# Side-chain swaps in a minibinder against RsmD

The target is the 16S rRNA (guanine(966)-N(2))-methyltransferase RsmD from Bacillota.

Target sequence: MRIVGGRHRSRLLTTSQGKGTRPTMDKVREALYDRLGQWVIGKAVLDLFAGSGSVALEGISRGMVEAVLVDGSASAIEIIQKNVDLLKETDVCKVLRMEATQALRYLKNKGHRFDLIYLDPPYGKVDLGRILTLIHHYDLLNDEGYIVVETLDEDSIPFGDFILEKKMTYGFTALHYLRRKNI

Starting binder sequence: MKFEKLLEKFYKTLPKKFKKKLKSILRFAKTGVSKELFIRYLKAMAKRAPKDFKKYLKKLLKLLKKLK

Here is the predicted structure of the unmutated complex.
């Protein structure tokens, strides 16, 4: 995996898989941040199933000012911390080893809100509807913010209390852009 | 360029302990963002900065806003 744009462009990130090129995953991250454009500058991201941290770290590279990177796996947290240290972004990145719903409660209690919430849950292991309900109930998304859900293209997702603005497809991967309902 | 030269001059005036933190901020400026977008970024960073670093970021913000 490689940072595609911003001040860390071309930096190679550590991943759990180690070897091999992942051009589809780089294309998906590029498409995400190309669509969001300059809007990300000065914004905060939550990566709730962070894995290697590549999505949040791309945002930091492109001018986001806060990233919270969550994963329940000790091995993923080790990789995330390595990548944060490699980029020297420890001042703006917070790494949390927590189960997703525990992390949402923790962030609510800290009064955190985010402009981008990225969800790439492990297949078949997470109740996405519950996650979306908690994000809404805990008021974790800023008014002009996005929740972006990464799935297989064939998957459908619940929207909960949010509106689907756009579904974008990249090979077998889809990104679902959710926004708050207008009040 | 006036904007980049101002940033380099400001960097030289910082205490050593803050030069590393400002380096990452200045690297973002070198990606080609406009002065106006860099001011947005810097305002957001200043909100989050520790009190002693924040005063230097606010000084830089004042200098950038005077630059035409």

All structures and outcomes here were computed, and none was confirmed by experiment.

Design 1. F28E, in the binder's second helix, was predicted to bind far worse. Phe28 had rested against target Ile41, Arg62 and Gly63, whereas the variant could not be placed reliably. A charged carboxylate is probably a poor substitute for a ring that covers nonpolar atoms and backbone.

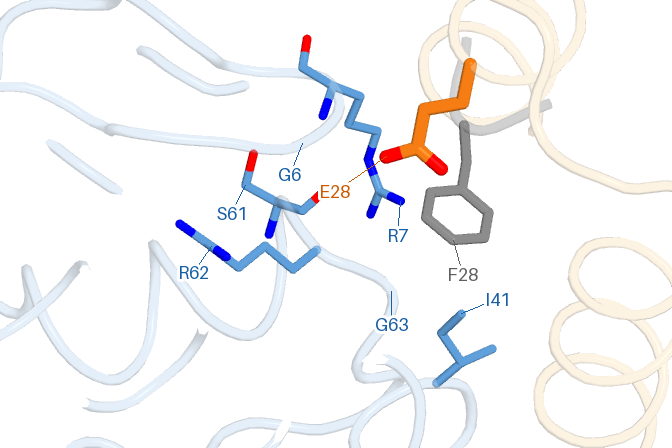
F28E laid onto the earlier pose near target Ile41, Arg62 and Gly63, with the old side chain gray, the new one orange and target residues blue. Here and below, any dashes link polar atoms that lie close in one sampled model; a bond that most other predictions lack is treated as absent in the text.

Design 2. A44V and M45W, in the third helix, underperformed heavily in silico. Binder Ala44 had touched target Gly42 and Val65, and Met45 had reached target Val65 and Val92. No dependable binding arrangement emerged. Both swaps added bulk, so crowding was plausible, though neither could be blamed individually.

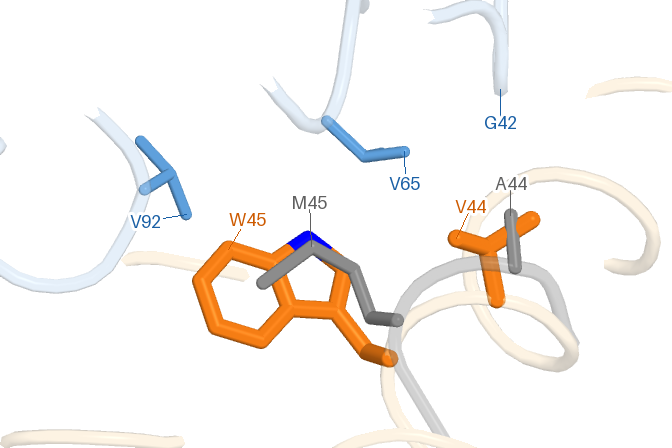
A44V and M45W beside target Gly42, Val65 and Val92.

Design 3. K21R with R27A outperformed the baseline in silico, and both were kept. In the second helix, Arg21 preserved the lysine's salt bridge to target Asp91 and also lay against that residue. Ala27 gave up a hydrogen bond to the backbone of target Arg7 but still touched it, and binder Phe28 now reached Arg7 too. Removing a positive charge beside that arginine may have helped.

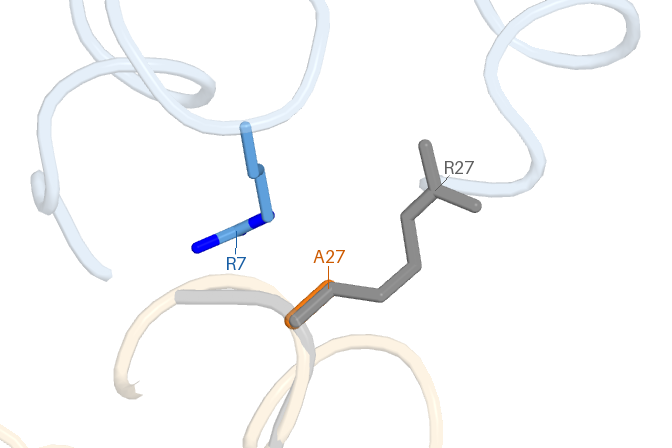
R27A beside target Arg7.

Design 4. F28Y, A44Y and R48Y were predicted to bind much worse, and their placement on the target was uncertain. The swaps added a hydroxyl to binder Phe28, put a large ring where Ala44 had met target Gly42, and removed the charge that paired third-helix Arg48 with target Glu66. Any of these could have been responsible.

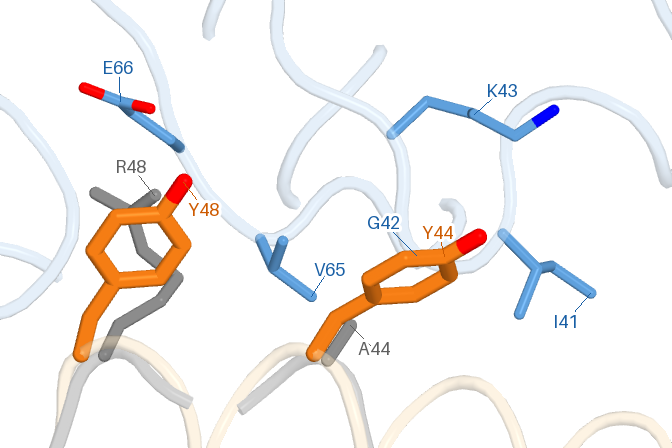
A44Y and R48Y laid onto the earlier pose near target Gly42, Val65 and Glu66.

Design 5. S24H, in the second helix, underperformed in silico. The serine had hydrogen-bonded to target Arg7 and Glu89. Histidine instead bonded to the backbone of target Lys88 and leaned against Lys88 and Glu89, while binder Phe28 lost touch with Arg7. In this setting, the new contacts apparently did not repay those lost.

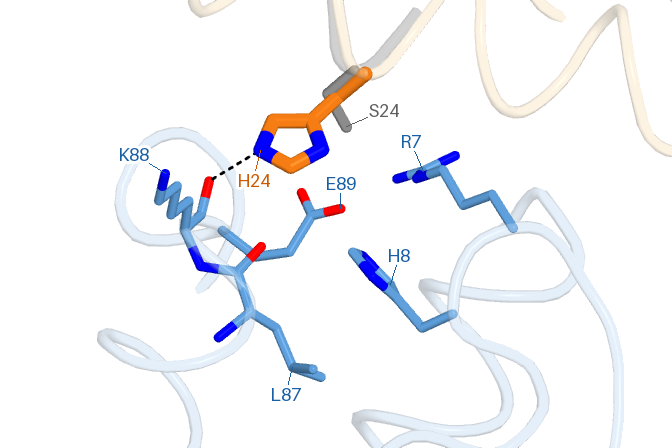
S24H among target Arg7, Lys88 and Glu89.

Design 6. K20Q was predicted to bind better and joined the baseline. The second-helix lysine had made no lasting contact, but glutamine settled against target Lys88, perhaps because two positive charges no longer repelled each other. Binder Arg21 gained a salt bridge to target Glu89 and a contact with Val92, although it also approached the like-charged Arg7. Binder Met45 lost its contact with Val92.

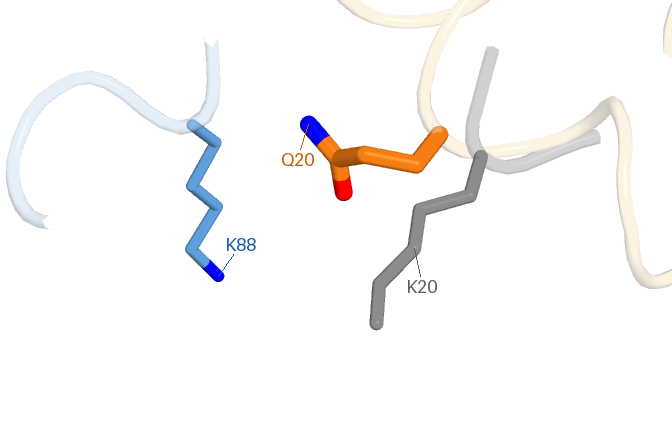
K20Q next to target Lys88.

Design 7. L37F with A44K underperformed by a wide margin in silico. On the third helix, Leu37 had fitted against target Gln38 and Ile41, and Ala44 against Gly42 and Val65. The variant found no trustworthy position, so its contacts could not be read. Either larger side chain may have held the helix away from the target.

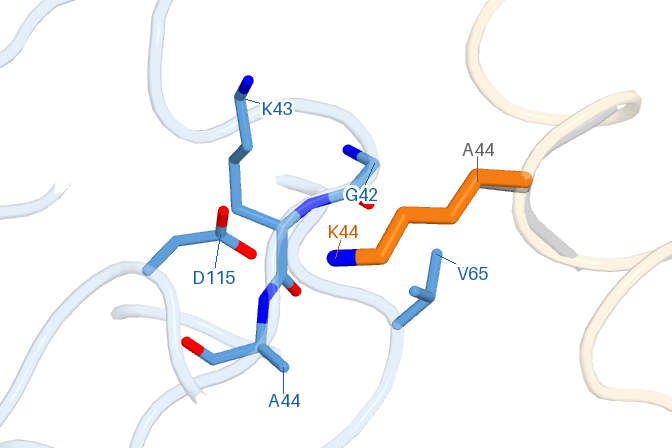
A44K laid onto the earlier pose near target Gly42, Lys43 and Val65.

Design 8. S24H, F38M and K66A together outperformed the baseline in silico, and all were carried forward. His24 traded the serine's hydrogen bonds for bonds to the backbone of target Leu87 and Lys88, and lay against Arg7, Lys88 and Glu89. Binder Phe28 again lost Arg7. Positions 38 and 66, in the third and fourth helices, had no stable target contact before or after. Since S24H alone had underperformed, the difference could have come from these companions or from the Gln20 now present.

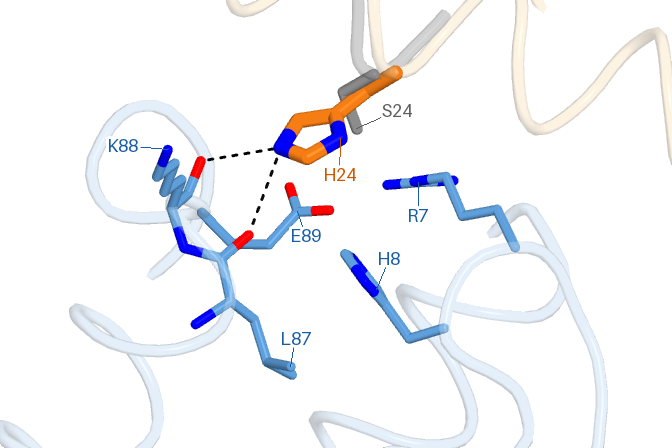
S24H with target Arg7, Leu87, Lys88 and Glu89.

Design 9. R40N left predicted binding about the same, and the baseline stood. Third-helix Arg40 had hydrogen-bonded to the backbone of target Gln38 and touched Ile41. The shorter asparagine held neither contact, suggesting that they contributed little.

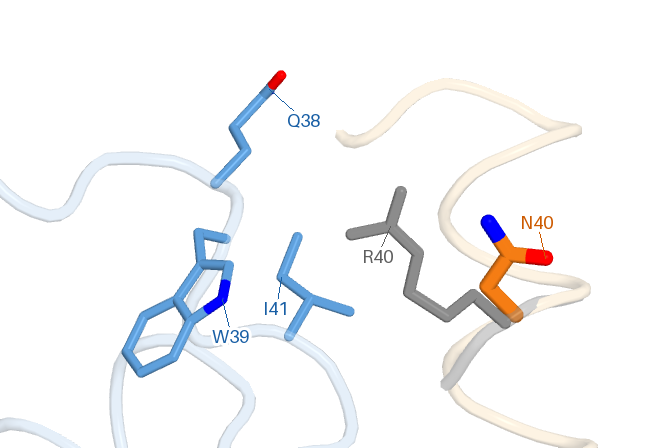
R40N near target Gln38 and Ile41.

Design 10. R21E, R40Q and A44N were predicted to bind far worse. Glu21 lost the salt bridges to target Glu89 and Asp91 and placed a negative charge beside Asp91. Gln40 bonded to the backbone of target Ile41 instead of Gln38, while Asn44 kept Gly42 but lost Val65. Binder His24 and Thr31 also shed a contact each. The charge reversal was a likely cause, but it was not tested alone.

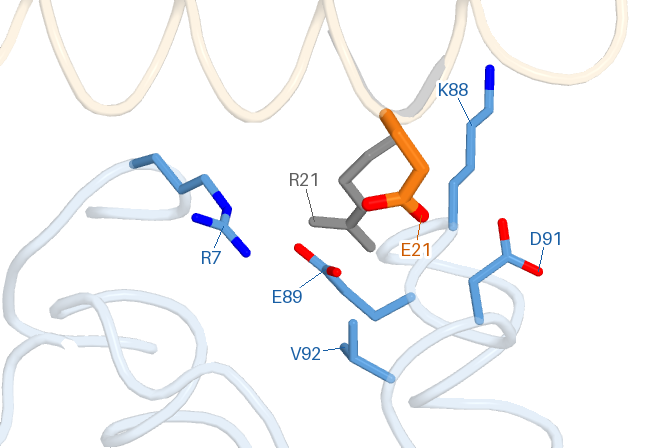
R21E near target Glu89, Asp91 and Val92.

Design 11. H24Q with R40I performed on a par with the baseline in silico and was not adopted. Gln24 retained the hydrogen bonds to the backbone of target Leu87 and Lys88 and added one to Arg7, so an amide seemed able to stand in for the ring. Ile40 lost the bond to target Gln38 and only grazed Ile41.

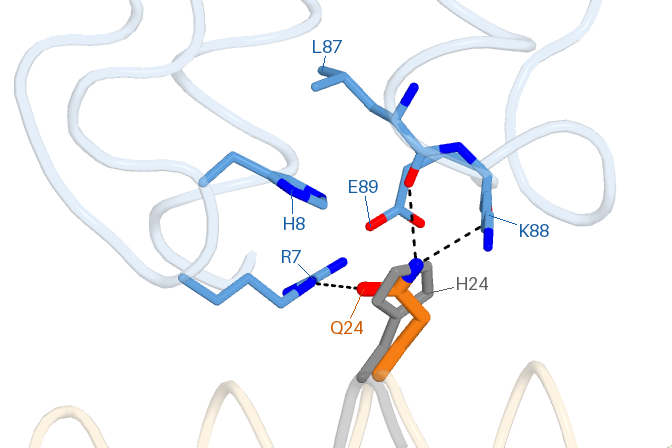
H24Q among target Arg7, Leu87, Lys88 and Glu89.

Design 12. R40M and A44S made no clear difference to predicted binding, so neither was kept. Met40 lost the bond to target Gln38 and merely brushed Ile41. Ser44 preserved the alanine's contacts with target Gly42 and Val65 and added a hydrogen bond to the Gly42 backbone. Every design with a larger residue there had done much worse, which suggested limited room, although each carried other swaps.

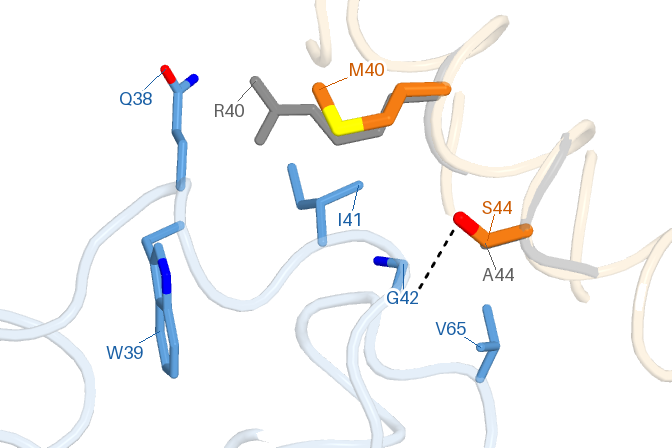
R40M and A44S near target Gln38, Ile41, Gly42 and Val65.

Design 13. F28L with Y41F underperformed in silico. Leu28 reached only target Gly63, losing Ile41 and Arg62. On the third helix, Phe41 kept the tyrosine's contacts with target Ile41, Gly63 and Val65, but had no hydroxyl to bond with Arg7. Binder Arg21 also lost its salt bridge to Glu89. A new contact between binder Val33 and target Ile41 apparently did not compensate.

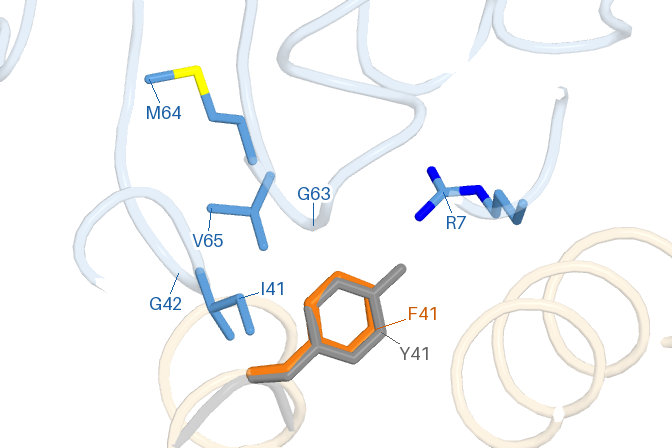
Y41F among target Arg7, Ile41, Gly63 and Val65.

Design 14. For A27G with Y41F, the prediction was much worse binding. Phe41 again lacked the hydrogen bond to target Arg7, and binder Arg21 again lost Glu89. Gly27 scarcely reached Arg7, which the alanine had touched. Glycine also tends to destabilize helices, which may have deepened the loss.

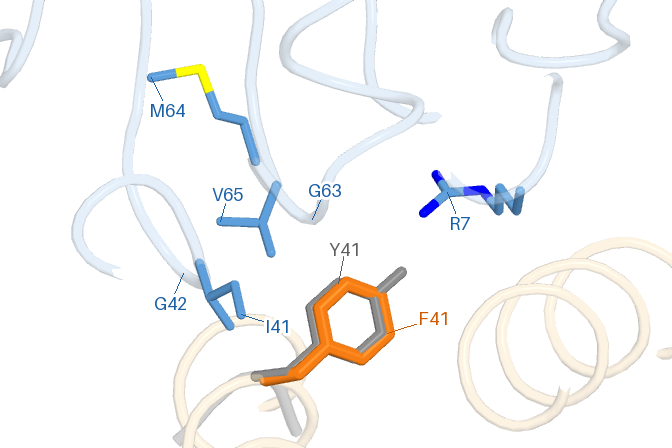
Y41F with target Arg7, Gly63 and Val65.

Design 15. Q20R, R21W and L37A underperformed badly in silico. Arg20 exchanged the contact with target Lys88 for a salt bridge to Asp91. Trp21 hydrogen-bonded to Asp91 but gave up both of the arginine's salt bridges and its contact with Val92. Ala37 was left almost out of reach of target Gln38 and Ile41. The new bonds to Asp91 seemingly could not offset losses on both helices.

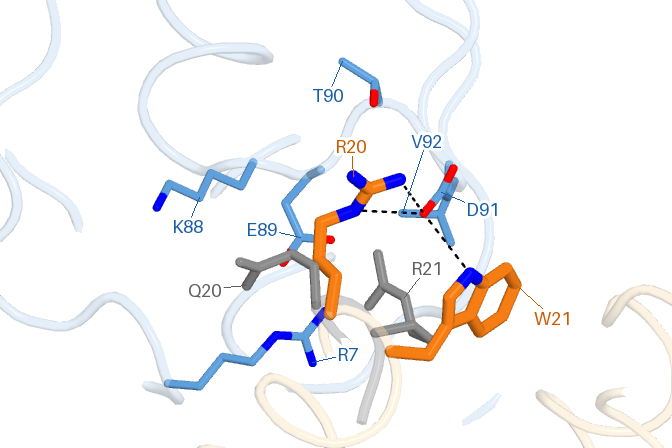
Q20R and R21W near target Lys88, Glu89, Asp91 and Val92.

Design 16. Y41H with M45E was predicted to bind worse. His41 bonded to the backbone of target Gly63 but lost the tyrosine's hold on Arg7, Ile41 and Val65. Glu45 still touched target Val65, placing a charge against a nonpolar side chain. Either swap may have outweighed the contacts that binder Arg48 gained with target Val92 and the Val65 backbone.

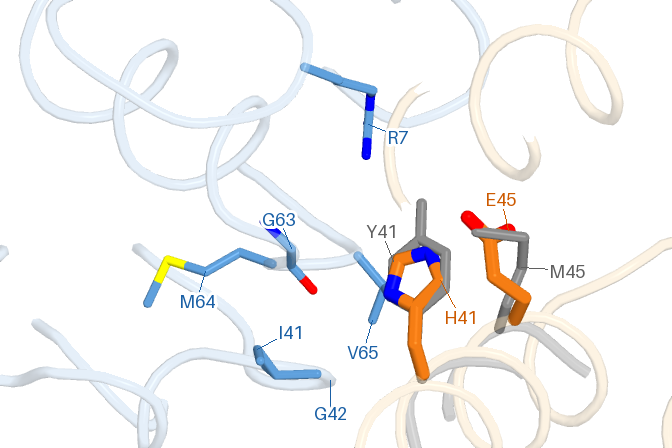
Y41H and M45E near target Arg7, Ile41, Gly63 and Val65.

Design 17. L14A with K58E outperformed the baseline in silico, and both were retained. Position 14, in a binder loop, and position 58, in the fourth helix, made no persistent target contact in either form. Binder Phe28 regained target Arg7, but the contacts did not otherwise explain the gain.

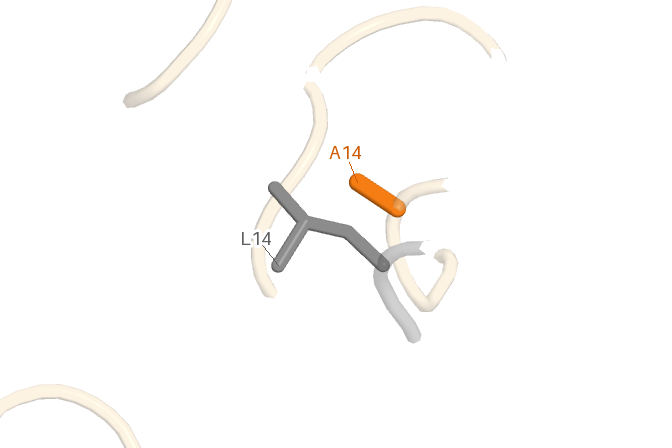
L14A, with no target residue close enough to be drawn.

Design 17 was the best overall, carrying L14A, K20Q, K21R, S24H, R27A, F38M, K58E and K66A. It was predicted to bind far better than the starting binder, with a confidently modelled interface.

Final binder sequence: MKFEKLLEKFYKTAPKKFKQRLKHILAFAKTGVSKELMIRYLKAMAKRAPKDFKKYLEKLLKLLKALK

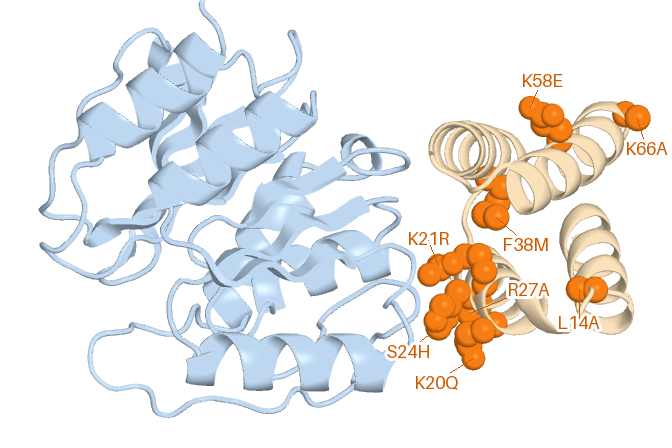
The final complex, with the target pale blue, the binder pale orange and side chains that differ from the start as orange spheres.

For this target, the predictions favor an aromatic core on the binder's second and third helices. Phe28 covered target Ile41, Arg62 and Gly63, and Tyr41 lay alongside while hydrogen-bonding to Arg7. Binder Leu37 and Thr31 flanked them, against target Gln38 and Ile41 and against Gly6 and Arg7, respectively. Binder position 44 appeared to need a small residue, alanine or serine, facing target Gly42 and Val65.

Around this core, the predictions favor arginine at binder position 21 for target Glu89 and Asp91, and neutral glutamine at position 20 beside target Lys88. Histidine or glutamine at 24 could bond to the target backbone, though the value of histidine depended on its context. Binder Arg48 paired with target Glu66, while position 40 tolerated varied side chains.

The clearest swap to avoid was glutamate at binder position 28. Bulk at 44, a negative charge at 21, glycine at 27 and loss of the Tyr41 hydroxyl also went with worse predicted binding, but only in combinations, so their individual costs remain inferred.